Mutating a nanobody against a Francisella adeliensis cupin

The nanobody covered a patch of strands and loops on a cupin from Francisella adeliensis, a surface where acidic side chains lay among aromatic rings. Every structure and every change in binding described here was predicted computationally, not measured.

Target sequence: MASNTIQNKSQEKIFDINPENSDEEVFKELYASKNVTIEKILSYGQTTPSNEPYIQDHDEWVLIVEGSAKLKLDDKEYSLTKGESLFVPKNVKHWVTYTENPTIWLAVHIKD

Starting nanobody: EVQLVESGGGLVQAGGSLRLSCVASGIDISKYRQAWYRQPPGNERDWVATIRGNSLTSADSVKGRFTVSRDNAKNTLYLQMNSLEPEDTATYYCWDRRHKIWGQGTLVTVSS

In silico complex, binder last:
């Protein structure tokens, strides 16, 4: 009898934060497949340096689970609070210009 | 103890390619931001590329030619360098921002 076993990569509690204050963001992969990666991101006030914009060749969706943040996509800035999401298209320069300490993100990376 | 060990440098003709590796021990590089820097002869260390979770960025001077990636199972950071130019000649370093640790560096020499 063939088995249809579902394999979950992580049982991370989304609302848990690092109990120690961190000088740097922390990433936890929750799910990964060939085309999709889902990760939890903890930010403690970190931002993207203005001369180091991110740009990637895949689409991304981000959700603020707790806290607040601001993202700049090309020339446009978006302010996000708990429960708000944003689509980040591939090949678009983007920066995180503000994060509340702490902020919990859920990010979904979609690769062709 | 946290250590970063770069390898893969060497002599290559202009237009060629190299892949650098940075093997990490004592840290889980999937959890934190990782970066490549380079130091041209007689010059200061310059930022090359950063991987932040599943987001990537690179300096304008190498954009489209260099790609940072990571193999979490091997705890190894990579820098794929294509279309190399003599101006890319430098010692290349990986950098762990969380622990403020540099690797020993690997020399890349691009001849015309």

Residues are numbered sequentially along each chain, not by an antibody scheme. In the binder's CDR1, K31 made a backbone hydrogen bond with target F27, and R33 formed salt bridges with target E24 and E25. In CDR2, R52 paired with target E25 and lay against target F27 and Y54, while binder N54 and T57 hydrogen bonded to target E39 and P53, respectively. CDR3 met target E24, and framework W47 rested on target E52. Each variant was made from and compared with the best design so far, called the reference.

1. The CDR2 mutations R52->L and S55->Y together ranked far lower than the starting design. Arginine had supplied a salt bridge and contact with two aromatic rings, whereas serine had only grazed the target. Losing the charge or adding a bulky ring could have been responsible, but the variant had no reliable pose and the two effects could not be separated.

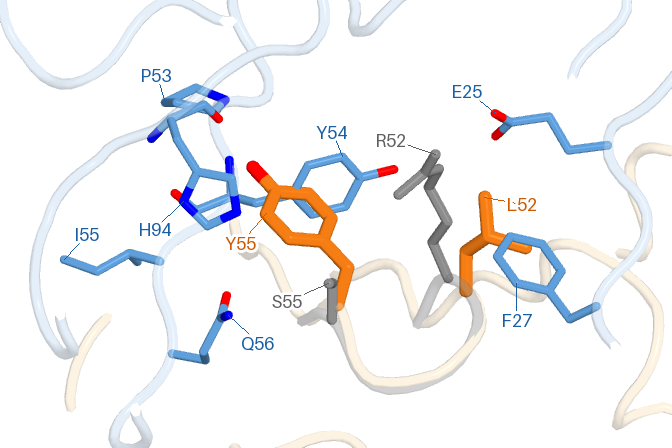
R52->L and S55->Y overlaid on the earlier pose near target E25, F27, Y54 and Q56, with old side chains gray, new ones orange and target residues blue. Here and below, any dashes link polar atoms that lie close in one sampled model; the description keeps to bonds found in a majority of the models.

2. With L56->V in CDR2, the ranking was essentially unchanged. Leucine had brushed target I55, and the shorter valine brushed I55 and Q56. Elsewhere, binder S55 gained a hydrogen bond to target Q56 while binder R97 lost its salt bridge to target E24, changes that may have offset each other.

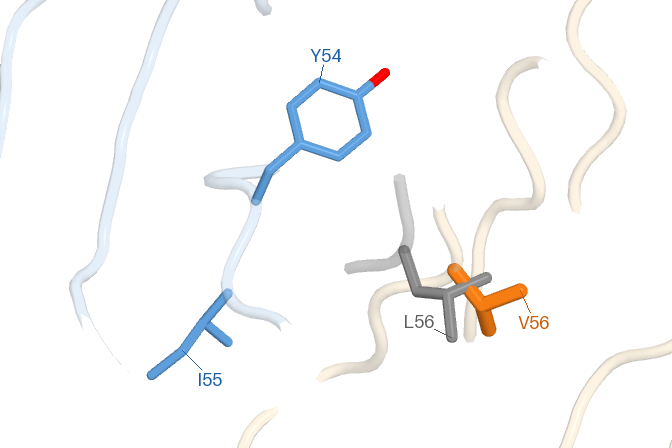
L56->V beside target Y54 and I55.

3. The CDR1 mutation Y32->D ranked about level with the reference. Tyrosine had leaned on target E24, but aspartate found no lasting contact, and the nanobody adopted a different pose. The tie therefore did not show that the original arrangement could do without the ring.

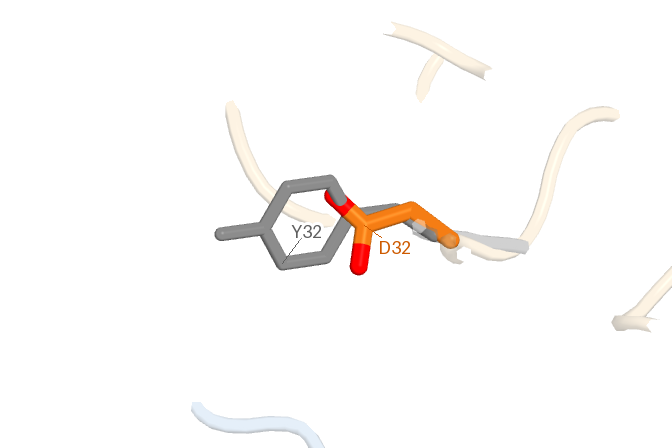
Y32->D with the old binder overlaid on the new pose and no target residue near enough to draw.

4. A variant carrying G53->R in CDR2 ranked far lower. Glycine had sat lightly against target F27 and E39, and with arginine the nanobody could not be placed confidently. Although a positive charge might seem suited to a nearby glutamate, this position probably lacked room for it or needed glycine's backbone freedom.

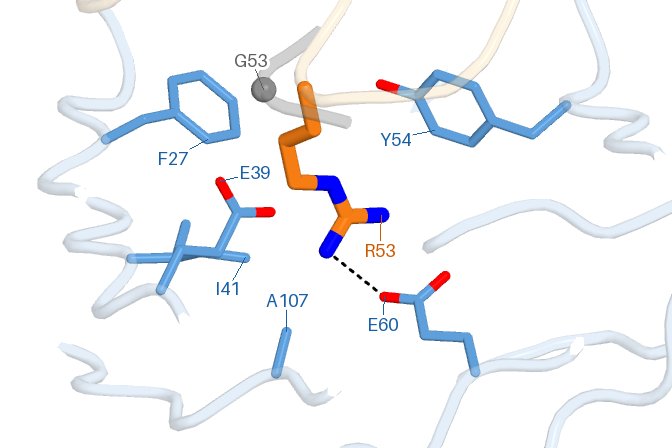
G53->R among target F27, E39, I41, Y54 and E60.

5. K31->Y in CDR1 made no appreciable difference to the ranking. The hydrogen bond with target F27 survived, as is reasonable for a bond between two backbones. Neighboring binder Y32 gained a hydrogen bond to target N21 and contact with V26, but these brought no clear advantage, and lysine stayed.

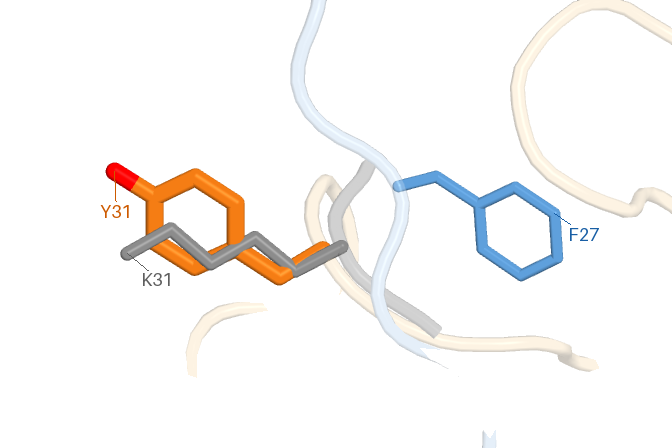
K31->Y next to target F27.

6. The CDR2 variant S55->K ranked on a par with the reference. Where serine had made only glancing contacts, lysine lay against target Y54, hydrogen bonded to Q56 and H94, and formed a salt bridge with E60. The cost of ordering a long, charged side chain and stripping away its water may have cancelled those gains.

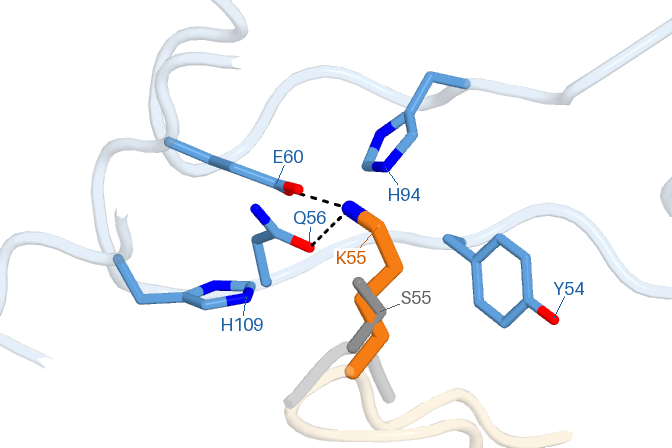
S55->K with target Y54, Q56, E60, H94 and H109.

7. G53->Q in CDR2 ranked far below the reference. Glycine's light contact with target F27 and E39 gave way to an uncertain pose. Since neutral glutamine fared like arginine, size or backbone geometry was a likelier cause than charge.

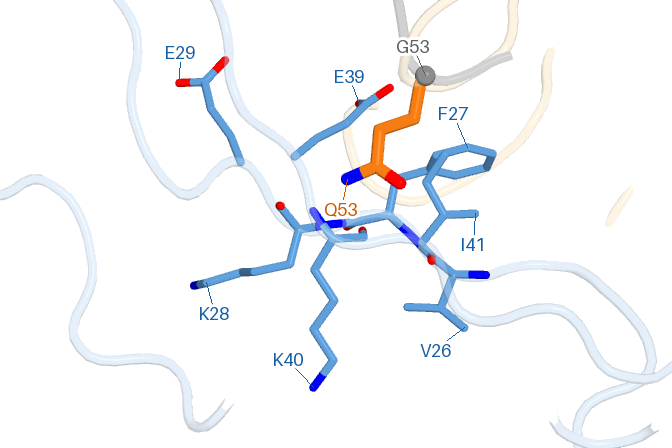
G53->Q overlaid on the earlier pose near target F27, E29, E39 and I41.

8. With Y32->L in CDR1, the design ranked much lower. Tyrosine had rested against target E24, and no dependable pose emerged with leucine. An aliphatic side chain apparently could not replace the flat ring and its hydroxyl, either at the interface or in shaping the loop.

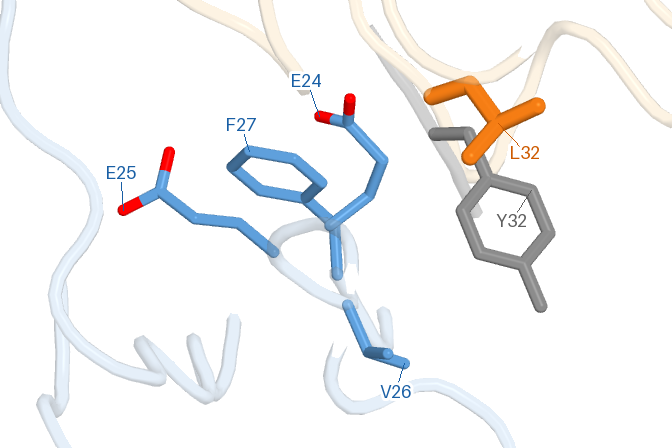
Y32->L beside target E24, E25, V26 and F27.

9. Y32->R, at the same position, ranked far lower. Arginine might have paired with target E24, which tyrosine had touched, but the complex could not be modelled with confidence. None of the three replacements clearly kept the original pose, suggesting that tyrosine supported it; the contacts did not explain why only aspartate found an equally ranked alternative.

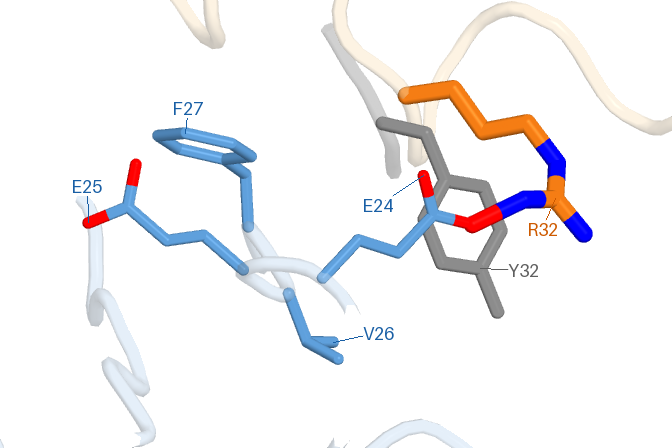
Y32->R alongside target residues E24 through F27.

10. Combining R52->N and N54->H in CDR2 gave a variant that ranked lower. Binder R52 had engaged target E25, F27 and Y54, while binder N54 had hydrogen bonded to target E39 and touched T37 and H109. The new pose was too uncertain to interpret. Both variants lacking R52 had fallen, hinting that it mattered, although each carried a second mutation.

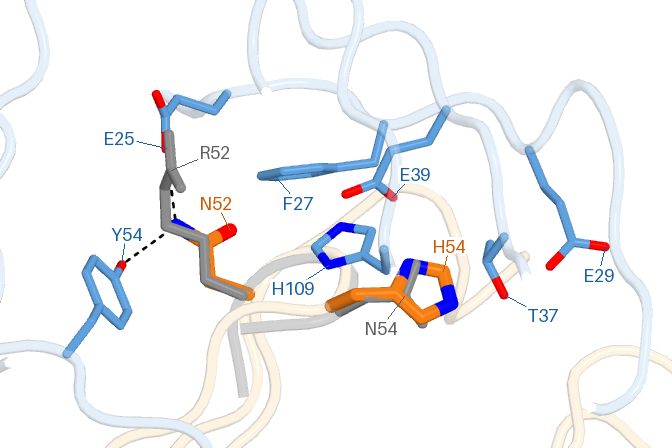
R52->N and N54->H near target E25, F27, T37, E39, Y54 and H109.

11. The CDR3 mutation R97->G ranked higher, and this variant replaced the starting design as the reference. Arginine had formed a salt bridge with target E24, which glycine hardly reached, and binder R98 also lost its contact there. Lost contacts alone did not explain the gain. Binder R33, R97 and R98 had all gathered at one glutamate, so removing one arginine may have eased crowding or repulsion.

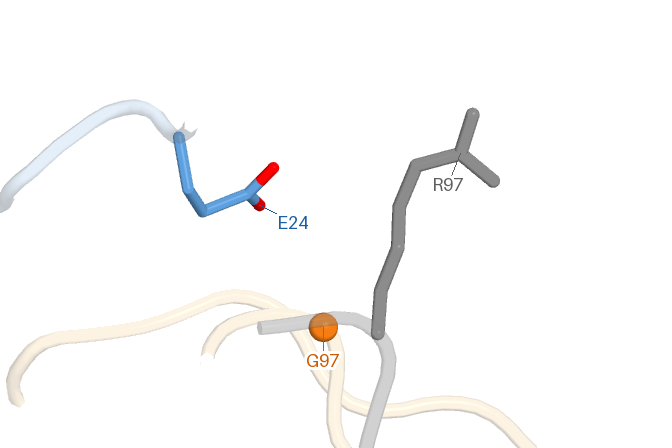
R97->G beside target E24.

12. Together, N54->G and S55->D in CDR2 ranked higher, and both were carried forward. Asparagine's side-chain contacts with target T37, E39 and H109 disappeared, while the glycine backbone hydrogen bonded to E39 and H58. Aspartate kept serine's contact with target Y54 and added hydrogen bonds to Q56 and H94, despite the like charge of E60 nearby. Binder L56 also gained backbone hydrogen bonds with target I55 and Q56 and settled against the latter. The loop seemed to fit more closely, though neither mutation could be credited alone.

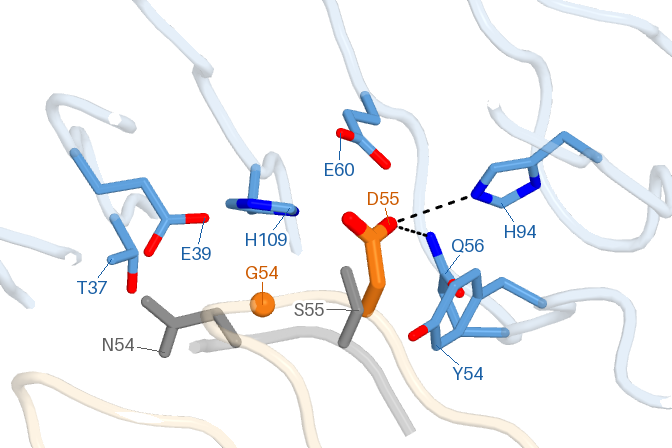
N54->G and S55->D among target T37, E39, Y54, Q56, E60 and H94.

13. T57->G in CDR2 ranked far higher and gave the new reference. Threonine had hydrogen bonded to the backbone of target P53 and pressed against Y54, whereas glycine only skimmed that loop. Binder L56 lost its contacts with target Q56, but binder Y37 gained a hydrogen bond to target E52, and binder W47 and T50 met target P53 and Y54, respectively. Removing the side chain probably let the nanobody's framework face approach the target loop.

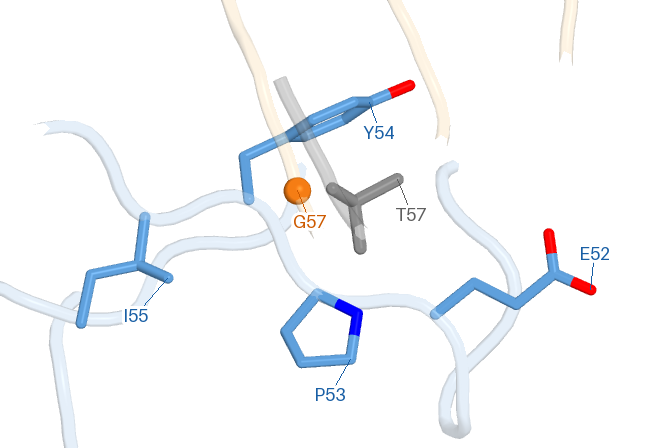
T57->G with target E52, P53, Y54 and I55.

14. The ranking held roughly steady with G97->S in CDR3. Serine made fuller contact with target E24 than glycine had, without an evident benefit. The position appeared to accept either small residue, and glycine was retained.

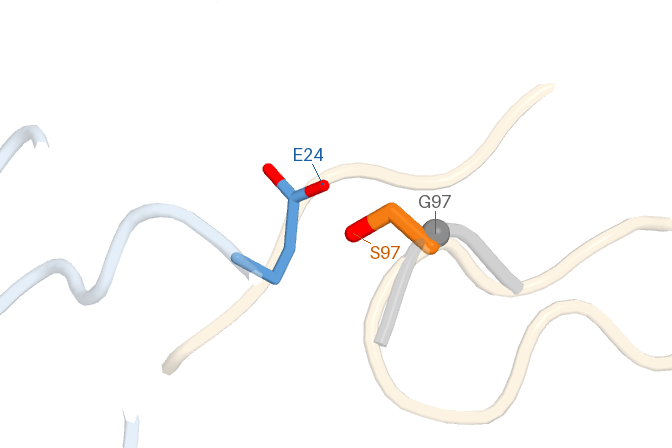
G97->S next to target E24.

15. The CDR2 pair G54->Y and G57->H ranked much lower. The new tyrosine traded glycine's backbone hydrogen bonds for a hydrogen bond to target E29 and contacts with T37, E39 and H109, while histidine lay against target E52 and Y54. However, the contacts that binder Y37, W47 and T50 had gained in variant 13 vanished. The larger side chains may have propped the surfaces apart, though their separate shares were unknown.

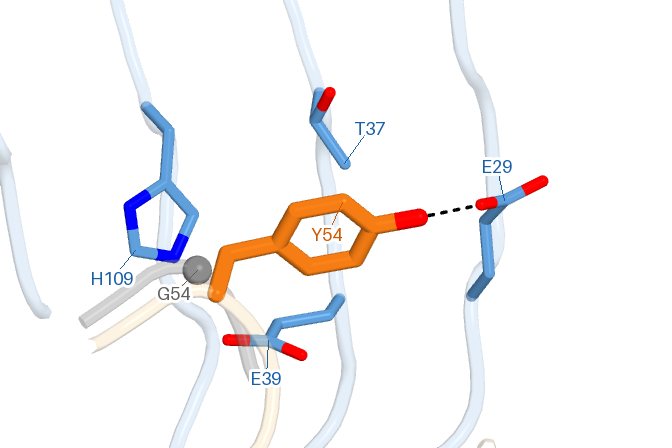
G54->Y near target E29, T37, E39 and H109.

16. A variant with T50->I and D55->S in CDR2 ranked lower. Isoleucine touched target Y54 as threonine had. Serine gave up aspartate's contacts with target Y54, Q56 and H94 for a hydrogen bond to E60, and the backbone of binder G54 gained one to target H109. Aspartate's contacts may have been worth more than relief from charge repulsion, but isoleucine could also have contributed to the drop.

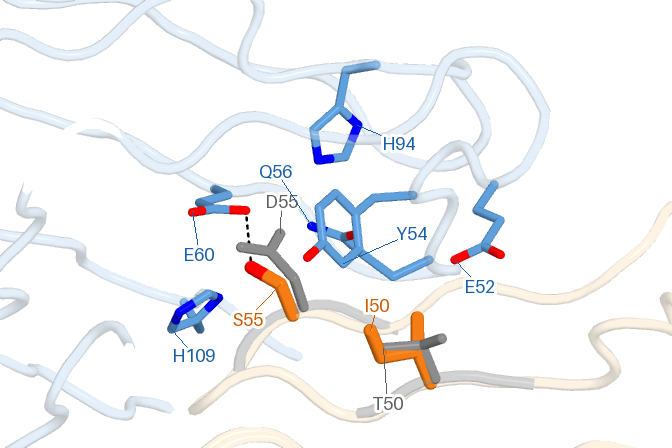
T50->I and D55->S with target E52, Y54, Q56, E60, H94 and H109.

17. G53->E in CDR2 ranked far lower than the reference. Glycine had still been just touching target F27 and E39, and glutamate left no trustworthy pose. Repulsion from target E39 was possible, but similar falls with positive, neutral and negative side chains pointed to limited space or a backbone shape that required glycine.

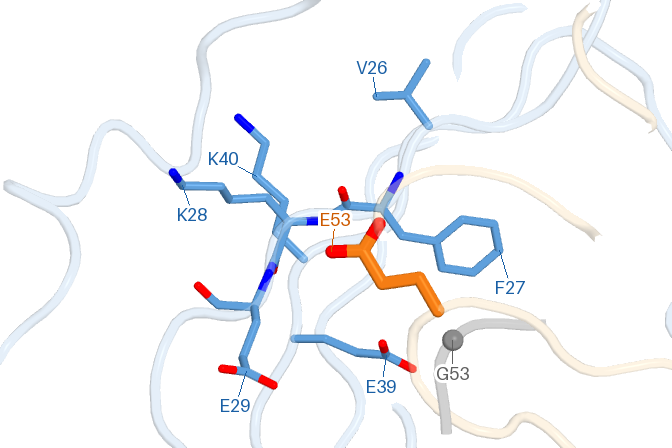
G53->E overlaid on the earlier pose near target F27, K28, E29 and E39.

The best design was variant 13, which carried N54->G, S55->D, T57->G and R97->G. It ranked far higher than the starting nanobody, and its interface was predicted with confidence.

Final nanobody: EVQLVESGGGLVQAGGSLRLSCVASGIDISKYRQAWYRQPPGNERDWVATIRGGDLGSADSVKGRFTVSRDNAKNTLYLQMNSLEPEDTATYYCWDGRHKIWGQGTLVTVSS

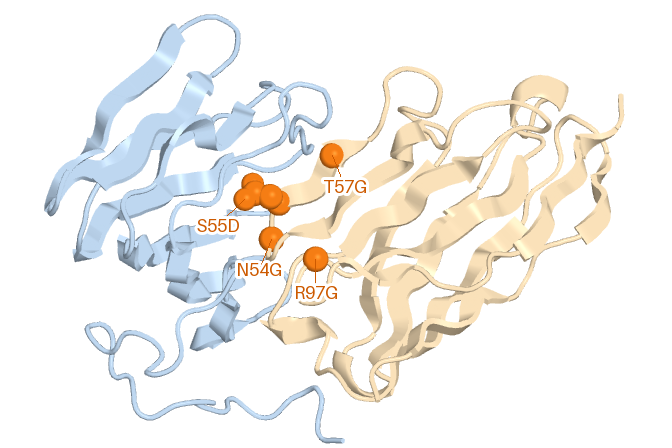
The whole final complex, with the target pale blue, the binder pale orange and the side chains that differ from the start shown as orange spheres.

The predictions favored a binder that met the target's exposed glutamates with well-placed positive charges. Binder R33 and K100 paired with target E24, and binder R52 paired with target E25 while lying against F27 and Y54. More charge was not always better, since a small residue was preferred to arginine at binder position 97. In CDR1, position 31 bonded through its backbone and accepted lysine or tyrosine, while tyrosine at 32 appeared to support the pose.

They also favored a compact CDR2, with glycine at 53 and 57 and the pair of glycine at 54 and aspartate at 55. This arrangement offered backbone hydrogen bonds to target E39, I55 and H58, and a short polar side chain to target Q56 and H94. It seemed to let the binder's aromatic Y37 and W47, together with T50, settle on the target loop from N51 to Y54, with binder D60 pairing with target K93. The changes to avoid were long side chains at binder position 53, leucine or arginine at 32, bulky rings at 54 and 57 together and, less certainly, the loss of R52 or D55. On this surface, the predicted gains came with trimming side chains, apparently so that the backbone and framework could come closer.